The target is a GNAT family N-acetyltransferase from Clostridium: MLLVNYFKSFFDNNYFCGYVGVLDNKIVAISVGMKKPWINGIEYYIDEFCVDYDMQGKGIGSSFIKGIEEDISKQGMNGMILNTEKDFPSYNFYIKNGFKGIDNLVVLGK

The starting design was this nanobody: QVQLVETGGGLVQPGGSLRLSCTASGFSLSTEVVTWYRQAPGKQRELVAVIFVRGNFTNYTDSVRGRFTISRDNTKNMVYLQMNSLKPEDTAVYYCNVIRRSSWGQGTQVTVSS

Computed backbone of the complex, before any changes:
Amino acid sequence: MLLVNYFKSFFDNNYFCGYVGVLDNKIVAISVGMKKPWINGIEYYIDEFCVDYDMQGKGIGSSFIKGIEEDISKQGMNGMILNTEKDFPSYNFYIKNGFKGIDNLVVLGK
Amino acid sequence: QVQLVETGGGLVQPGGSLRLSCTASGFSLSTEVVTWYRQAPGKQRELVAVIFVRGNFTNYTDSVRGRFTISRDNTKNMVYLQMNSLKPEDTAVYYCNVIRRSSWGQGTQVTVSS
């Protein structure tokens, strides 16, 4: 699967970061987010993630995540973080791909 | 039933304009990355324009940049491709699609005749 960093050319200061997966001249995957500073470096915060579900049995999503991990590492980022709901179908996909819950963190809104 | 329908194609003179429409039924386009593709006779299907969910960011293939505009109207559940300054090489069947749909519709024919 061809990994394309579609968003790097859009932003001079590069706070936004994104990837598309292209297969047979069709966009089959997307990850949209931003570079987010944290105590141990810079992480890729994923705001939007979508993969062609008809192709999920072929490892497209896992290959896409792996490609993103390799690219963010080359850019000096050292983490990948997202928010999701446990009842979403994608939750199990993230767990299978090495994401872990952060037990000491809560999300508070006003 | 989930479907995407392309409309708005037609015959137009060089330099003319057309607006294509991508209409969804059975699901909302407001939360989908929508891409326009085109396929000329004897050629592979190619990406033309994409509109993202967050921030309504867009991107285009180089041959249409500055001439085509992709846009979204969530109140009508539609995505448009405004095509200006049309050229004979824009002649193709145009398709819209979303990431999670692996099939293709009938498309809409655009013919730019000299």

The site centered on the target's strand residues Lys26 to Ile30, Val32, Asp47, Glu48, Cys50 and Val51, flanked by loops carrying Phe10, Phe11, Phe16 and Asp52 to Met55. Both chains are numbered sequentially, so nanobody positions follow no antibody scheme. All structures and binding outcomes here were computed, not measured.

The first variant combined Thr35Val, Asn59Ser and Ile99Ser. Thr35 had grazed target Ile27 and Asn59 had rested on target Phe10, while Ile99 in CDR3 had nestled among target residues 27 to 30 and 50 to 52. The variant was predicted to bind far more weakly than the start. It could not be placed reliably on the target, plausibly because small, polar serine cannot fill a largely hydrophobic niche.

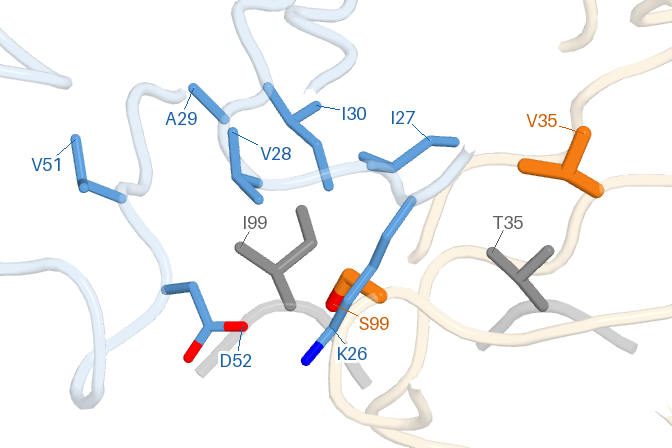
Ile99Ser and Thr35Val near target Lys26 to Ile30, with old side chains in gray, new ones in orange and target residues in blue. Dashes in these pictures mark polar contacts in a single prediction; the description keeps to bonds found in a majority of the models.

Next came Phe52Ile, Phe57Asp, Asn97Asp and Arg100Ser. In CDR2, Phe52 had touched target Phe7, Val20 and Ile30, and Phe57 target Phe11; the two CDR3 residues had made only glancing contacts. These substitutions were predicted to weaken binding. Asp97 formed a salt bridge with target Lys26, but two backbone hydrogen bonds to that lysine disappeared. Ile52 met target Val32 and Asp57 hardly reached target Phe16, so lost aromatic packing probably contributed too.

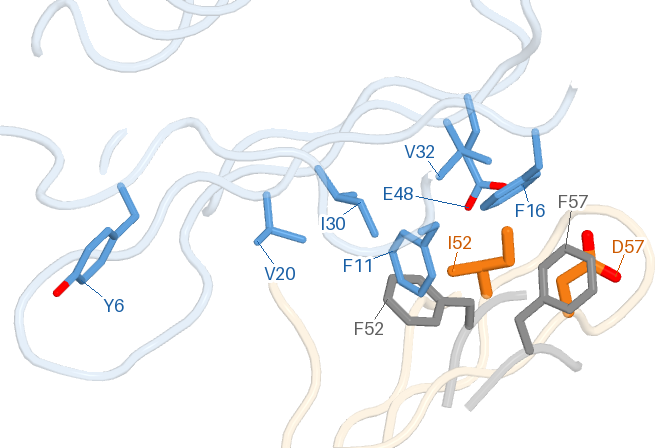
Phe52Ile and Phe57Asp with target Phe11, Phe16, Ile30 and Val32.

Val53Ala, Arg54Lys and Phe57Met changed CDR2 residues that had, respectively, skimmed the target's Glu48, paired with its Asp47 and leaned on its Phe11. Predicted binding was essentially unchanged, and the starting design was kept. Lys54 preserved the salt bridge, while Met57 lay against target Phe16 and Val32, apparently an even trade of hydrophobic contacts.

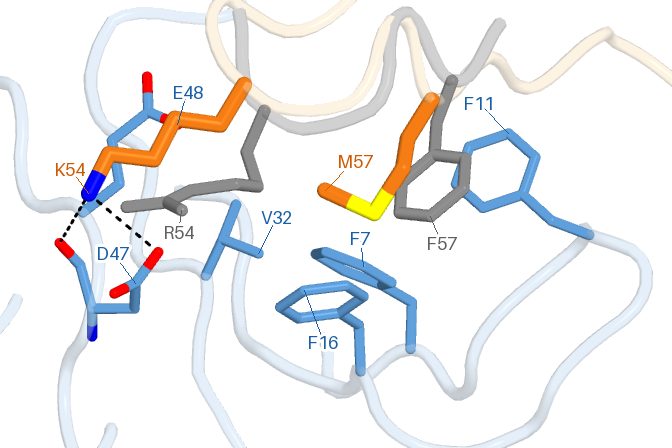
Phe57Met and Arg54Lys with target Phe11, Phe16, Val32 and Asp47.

Another variant carried Val53Pro, Phe57Trp and Ser102Lys. Val53 had sat near target Glu48, Phe57 had touched target Phe11, and Ser102 in CDR3 had hydrogen-bonded to target Asp54. It was predicted to bind more weakly. Trp57 spread across target residues 7 to 9, Phe16 and Cys17, but the nanobody shifted and lost hydrogen bonds to target Asn25, Lys26 and Asp54. The bulky ring may have gained its contacts at the expense of the overall fit.

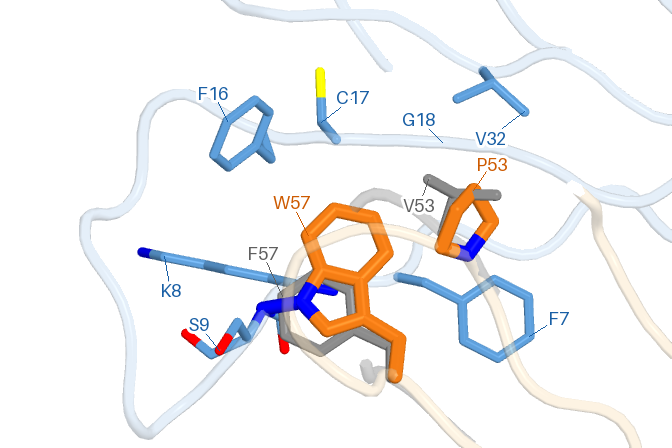
Phe57Trp and Val53Pro near target Phe7, Phe16 and Val32, with the old binder overlaid on the new pose.

Gly55Arg, Phe57Met and Thr58Arg all lay in CDR2. Gly55 had lacked a steady partner, Phe57 had rested on target Phe11, and Thr58 had brushed target Phe10. Together they were predicted to strengthen binding, and this became the best design so far. Arg55 lay against target Phe16 and paired with target Asp47 and Glu48, while Arg54 lost its own salt bridge. Met57 touched target Phe11, Phe16 and Val32, and Arg58 paired with target Asp12. Since methionine had already appeared in a neutral variant, matching arginines to the acidic surface seems the likelier explanation.

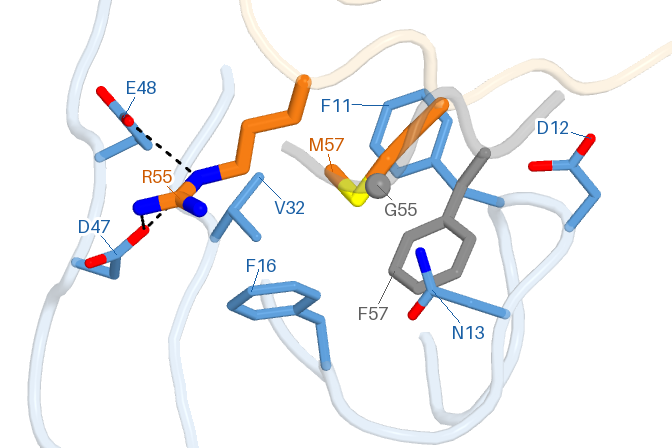
Phe57Met and Gly55Arg with target Phe11, Phe16, Asp47 and Glu48.

On that background came Arg58Lys, Asn97Val and Ser102Leu. Arg58 had paired with target Asp12, Asn97 had leaned on target Lys26, and Ser102 had grazed target Met55. The result was predicted to bind much more weakly. Lys58 held target Asp12 only through backbone hydrogen bonds, and neither new hydrophobic residue found a steady partner. The nanobody moved and lost two backbone hydrogen bonds to target Lys26, a likely part of the cost.

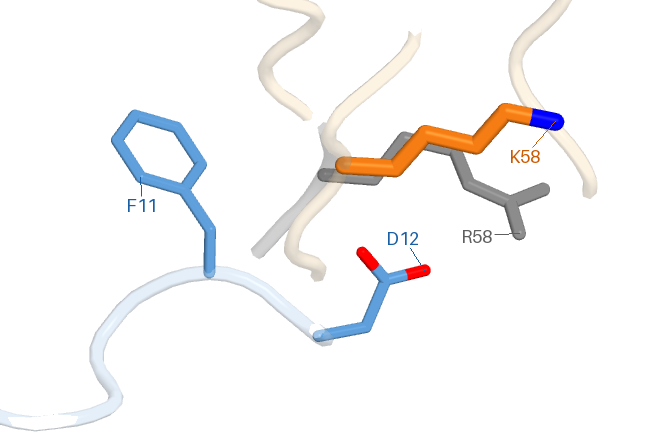
Arg58Lys beside target Phe11 and Asp12.

Phe52Gln, Arg58His and Ser102Asn replaced a ring lying against target Val32 and Glu48, the partner of target Asp12, and a serine near target Met55. They were predicted to weaken binding sharply. No dependable bound arrangement emerged, so the idea that position 52 needed a hydrophobic side chain is only an inference.

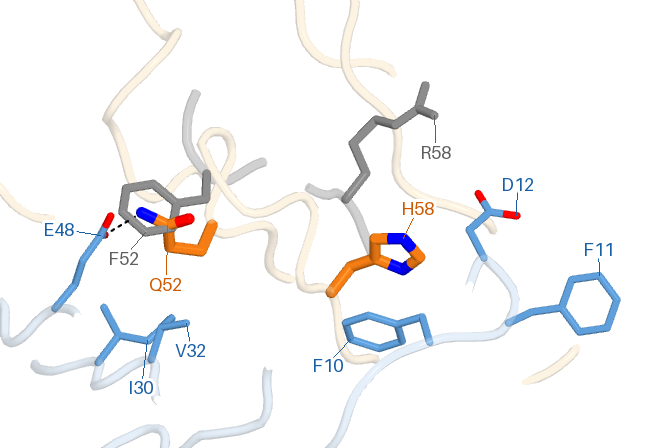
Phe52Gln and Arg58His with target Asp12, Ile30, Val32 and Glu48.

Phe52Ser was then paired with Ile99Arg. Phe52 had covered target Val32 and Glu48, and Ile99 had sat among target residues 27 to 30, Cys50 and Val51. This variant was predicted to bind far more weakly and had no convincing placement. Removing a ring from one hydrophobic contact while pushing a long, charged side chain into another probably disrupted both.

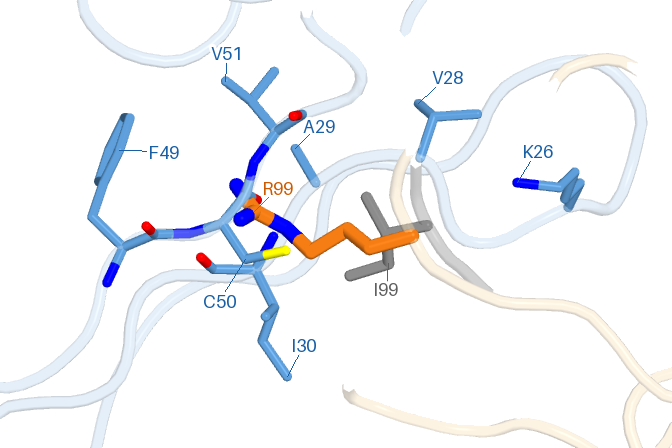
Ile99Arg overlaid on the earlier design's pose, near target Val28, Ile30 and Cys50.

The next substitutions were Thr35Ile, Asn59Val and Asn97Trp. Thr35 in CDR1 had skimmed target Ile27, Asn59 had touched target Phe10 and Phe11, and Asn97 had met target Lys26. They were predicted to weaken binding greatly. Val59 reached target Phe7 and Trp97 covered target Lys26 and Ile27, but the nanobody shifted and its framework Tyr37 lost hold of those same two residues. The added bulk may have crowded Tyr37 out.

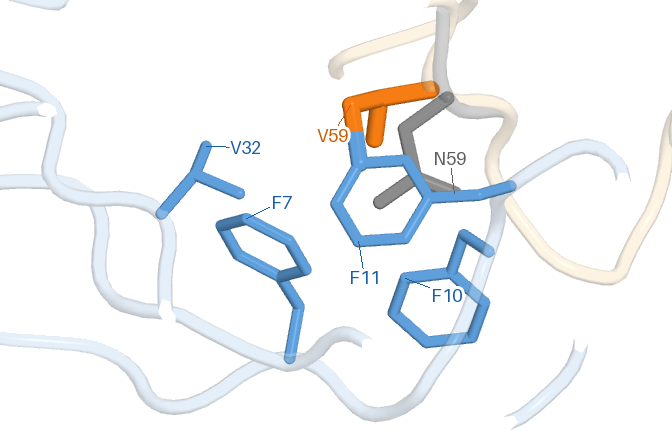
Asn59Val near target Phe7, Phe10 and Phe11, with the old binder overlaid on the new pose.

Asn56Lys and Ile99Asn altered a CDR2 residue just within reach of target Asp12 and the isoleucine lodged against the target's strands. The pair was predicted to weaken binding severely, leaving no trustworthy model of the complex. Asparagine is close to isoleucine in size, which suggests that polarity at 99 was the trouble.

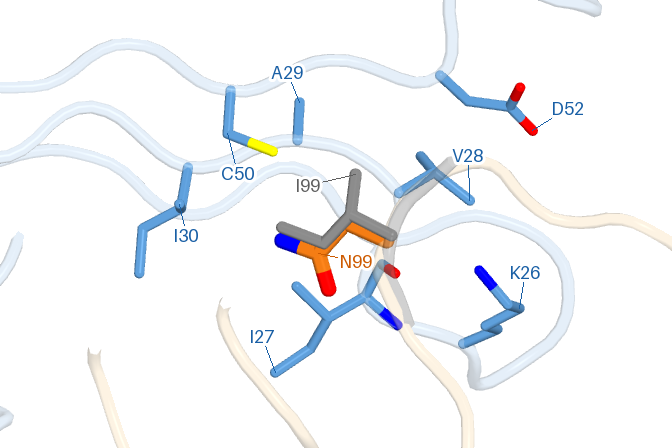
Ile99Asn overlaid on the earlier design's pose, near target Ile27 to Ile30 and Cys50.

Phe52Met and Asn59His changed the residues touching target Val32 and Glu48, and target Phe10 and Phe11, respectively. This variant was predicted to bind more tightly, and both substitutions were carried forward. Met52 kept the old contacts and added target Phe11 and Ile30, while His59 added a hydrogen bond to the backbone of target Phe10. Nearby, Arg54 regained its salt bridge with target Asp47, though Arg55 lost the one with target Glu48. Flexible methionine may have let CDR2 settle more closely.

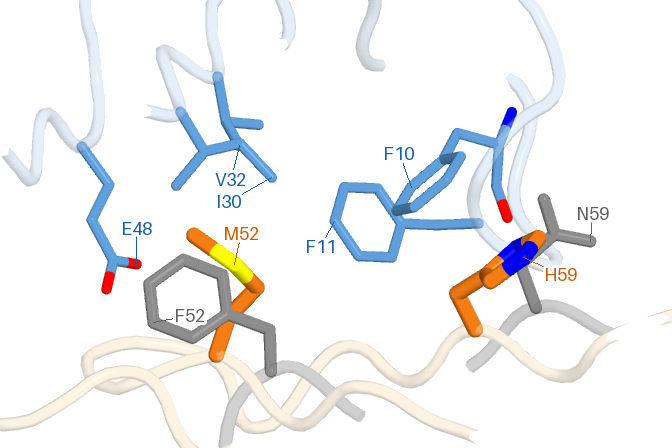
Phe52Met and Asn59His with target Phe10, Phe11, Ile30 and Val32.

Val50Trp, Arg58Lys, Ile99Asn and Arg100Lys followed. Val50 had touched target Phe10, Arg58 by now only brushed target residues 10 to 12, Ile99 had filled its niche, and Arg100 had contacted target Cys50, Val51 and Tyr53. The variant was predicted to bind far more weakly than the best design so far. Its position on the target was uncertain, as with every earlier polar residue at 99, although bulky Trp50 could also have interfered.

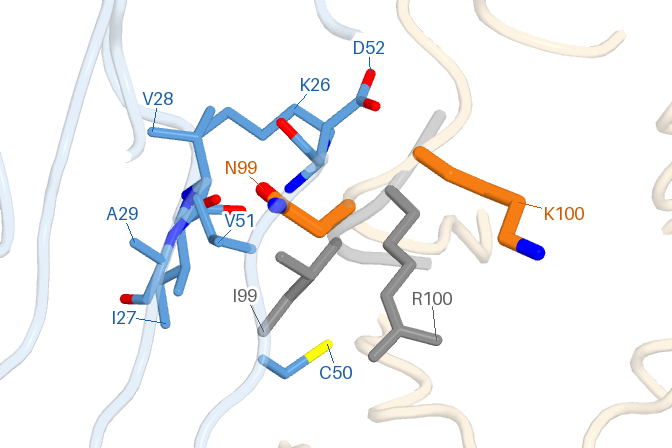
Ile99Asn and Arg100Lys overlaid on the earlier design's pose, near target Val28, Cys50 and Val51.

Another set comprised Val53Ala, Arg54Lys, Asn56Gly and Ile99Val. Val53 had made a backbone hydrogen bond to target Glu48, Arg54 had paired with target Asp47, Asn56 had lacked a steady partner, and Ile99 had lain against the target's strands. The combination was predicted to strengthen binding and became the best design so far. Ala53 and Lys54 preserved those bonds, Lys54 also nestled against target Asp47, and Asn97 gained a hydrogen bond to target Lys26. Val99 stayed in the niche but no longer reached target Ile30 or Val51. These modest changes do not clearly explain the gain.

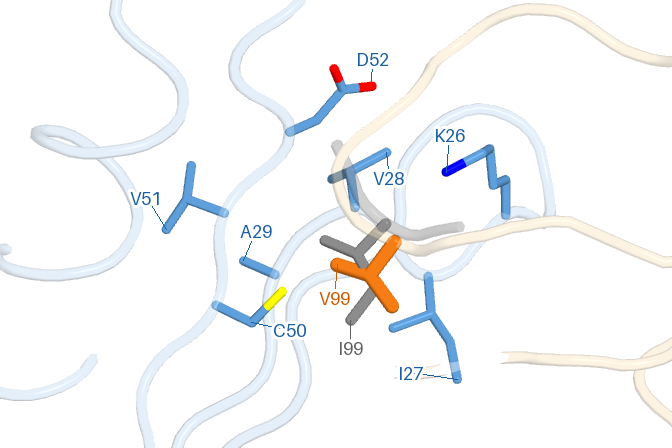
Ile99Val with target Ile27, Val28, Ala29 and Cys50.

Val33Met, Val50Met, His59Leu and Ser102His came next. Val33 had touched target Ile30 and Cys50, Val50 and His59 had both met target Phe10, and Ser102 had rested on target Asp54. This design was predicted to bind more weakly. Met33 added target Glu48, Met50 moved to target Ile27 and Ile30, and His102 hydrogen-bonded to target Asp52. However, positions 59 and 54 lost hydrogen bonds to the backbones of target Phe10 and Asp47, which may have outweighed the additions.

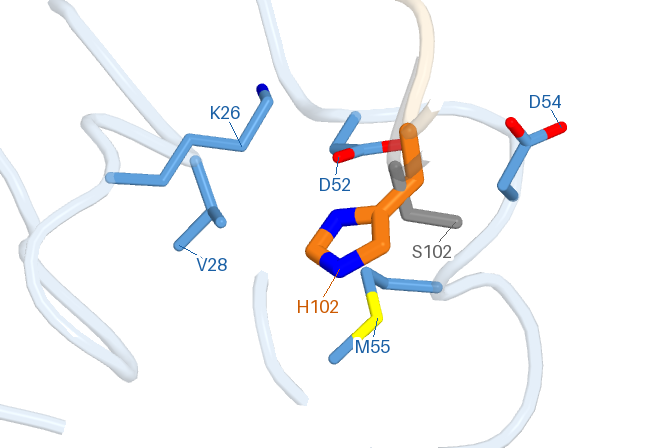
Ser102His beside target Asp52, Asp54 and Met55.

His59Asn and Ser102Pro replaced the histidine against target Phe10 and Phe11 and the serine against target Asp54. They made no appreciable difference to predicted binding and were not kept. Asn59 still touched target Phe10 and hydrogen-bonded to the backbone of target Ser9, while Pro102 stayed against target Asp54. One polar contact apparently stood in for another.

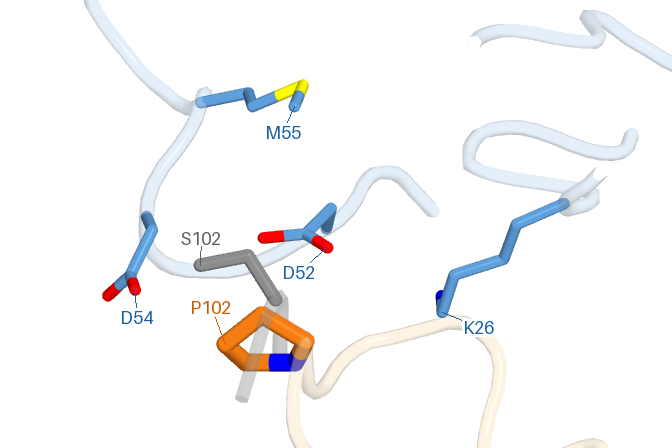
Ser102Pro beside target Asp52, Asp54 and Met55.

Ser28Thr, Met52Leu, Met57Arg and His59Asn were tried together. Ser28 in CDR1 had made no lasting contact, both methionines had touched target Phe11 and Val32, and His59 had lain against target Phe10 and Phe11. The variant was predicted to bind much more weakly. Leu52 lost target Ile30 and Glu48, Arg57 lost target Val32, and Arg55 left target Phe16. Since His59Asn had just appeared in a neutral variant, replacing the methionines was the likelier cause.

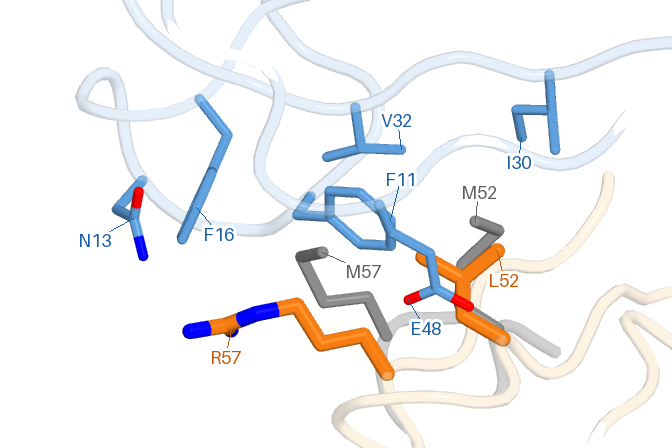
Met57Arg and Met52Leu with target Phe11, Phe16, Ile30 and Val32.

Lys54Asn, His59Tyr, Arg100Leu and Ser102His spanned CDR2 and CDR3. Lys54 had paired with target Asp47, His59 had hydrogen-bonded to target Phe10, Arg100 had lain along target Cys50 and Tyr53, and Ser102 had met target Asp54. These substitutions were predicted to weaken binding drastically. No reliable complex was available to show why, but removing two positive charges beside an acidic surface may have contributed.

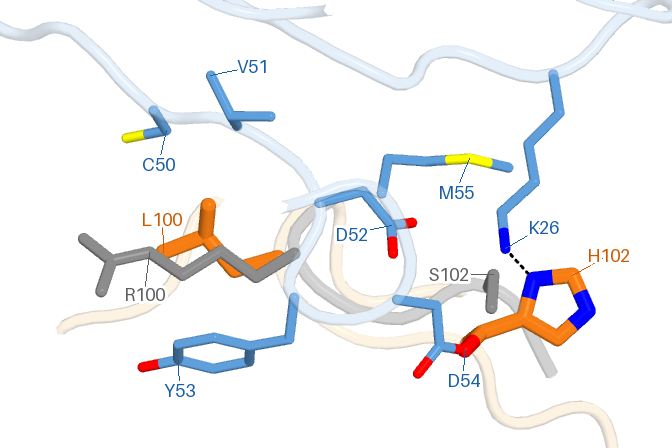
Arg100Leu and Ser102His with target Cys50, Asp52, Tyr53 and Asp54.

The best design overall carried Phe52Met, Val53Ala, Arg54Lys, Gly55Arg, Asn56Gly, Phe57Met, Thr58Arg, Asn59His and Ile99Val. It was predicted to bind far more tightly than the start, with a confidently modelled interface. Its sequence was: QVQLVETGGGLVQPGGSLRLSCTASGFSLSTEVVTWYRQAPGKQRELVAVIMAKRGMRHYTDSVRGRFTISRDNTKNMVYLQMNSLKPEDTAVYYCNVVRRSSWGQGTQVTVSS

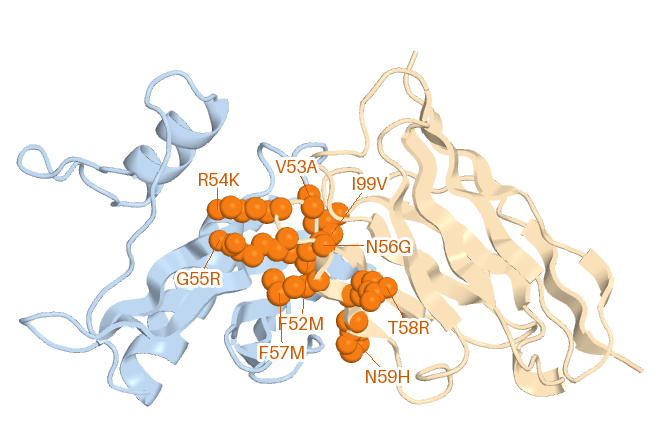
The whole final complex, with the target in pale blue, the nanobody in pale orange and side chains that differ from the start as orange spheres.

Substitutions always came in groups, so lessons about single positions remain inferences. In the nanobody's CDR3, the predictions favored valine or isoleucine at 99, seated against target Ile27 to Ala29 and Cys50. Around it, backbone hydrogen bonds from nanobody residues 98, 99 and 101 held target Lys26, supported by framework Tyr37 and Trp104.

In CDR2, they favored flexible, hydrophobic methionines at 52 and 57 over target Phe11 and Val32, with lysine or arginine at 54 and arginine at 55 facing target Asp47. At 59 they favored histidine or asparagine, which could both touch target Phe10 and hydrogen-bond to that loop's backbone.

The predictions argued against polar residues at nanobody positions 52 and 99, charge at 57, and tryptophan at 50, 57 or 97. Extra contacts alone were a poor guide: every variant that shifted the nanobody and gave up backbone hydrogen bonding to target Lys26 was predicted to bind more weakly, whatever it gained elsewhere.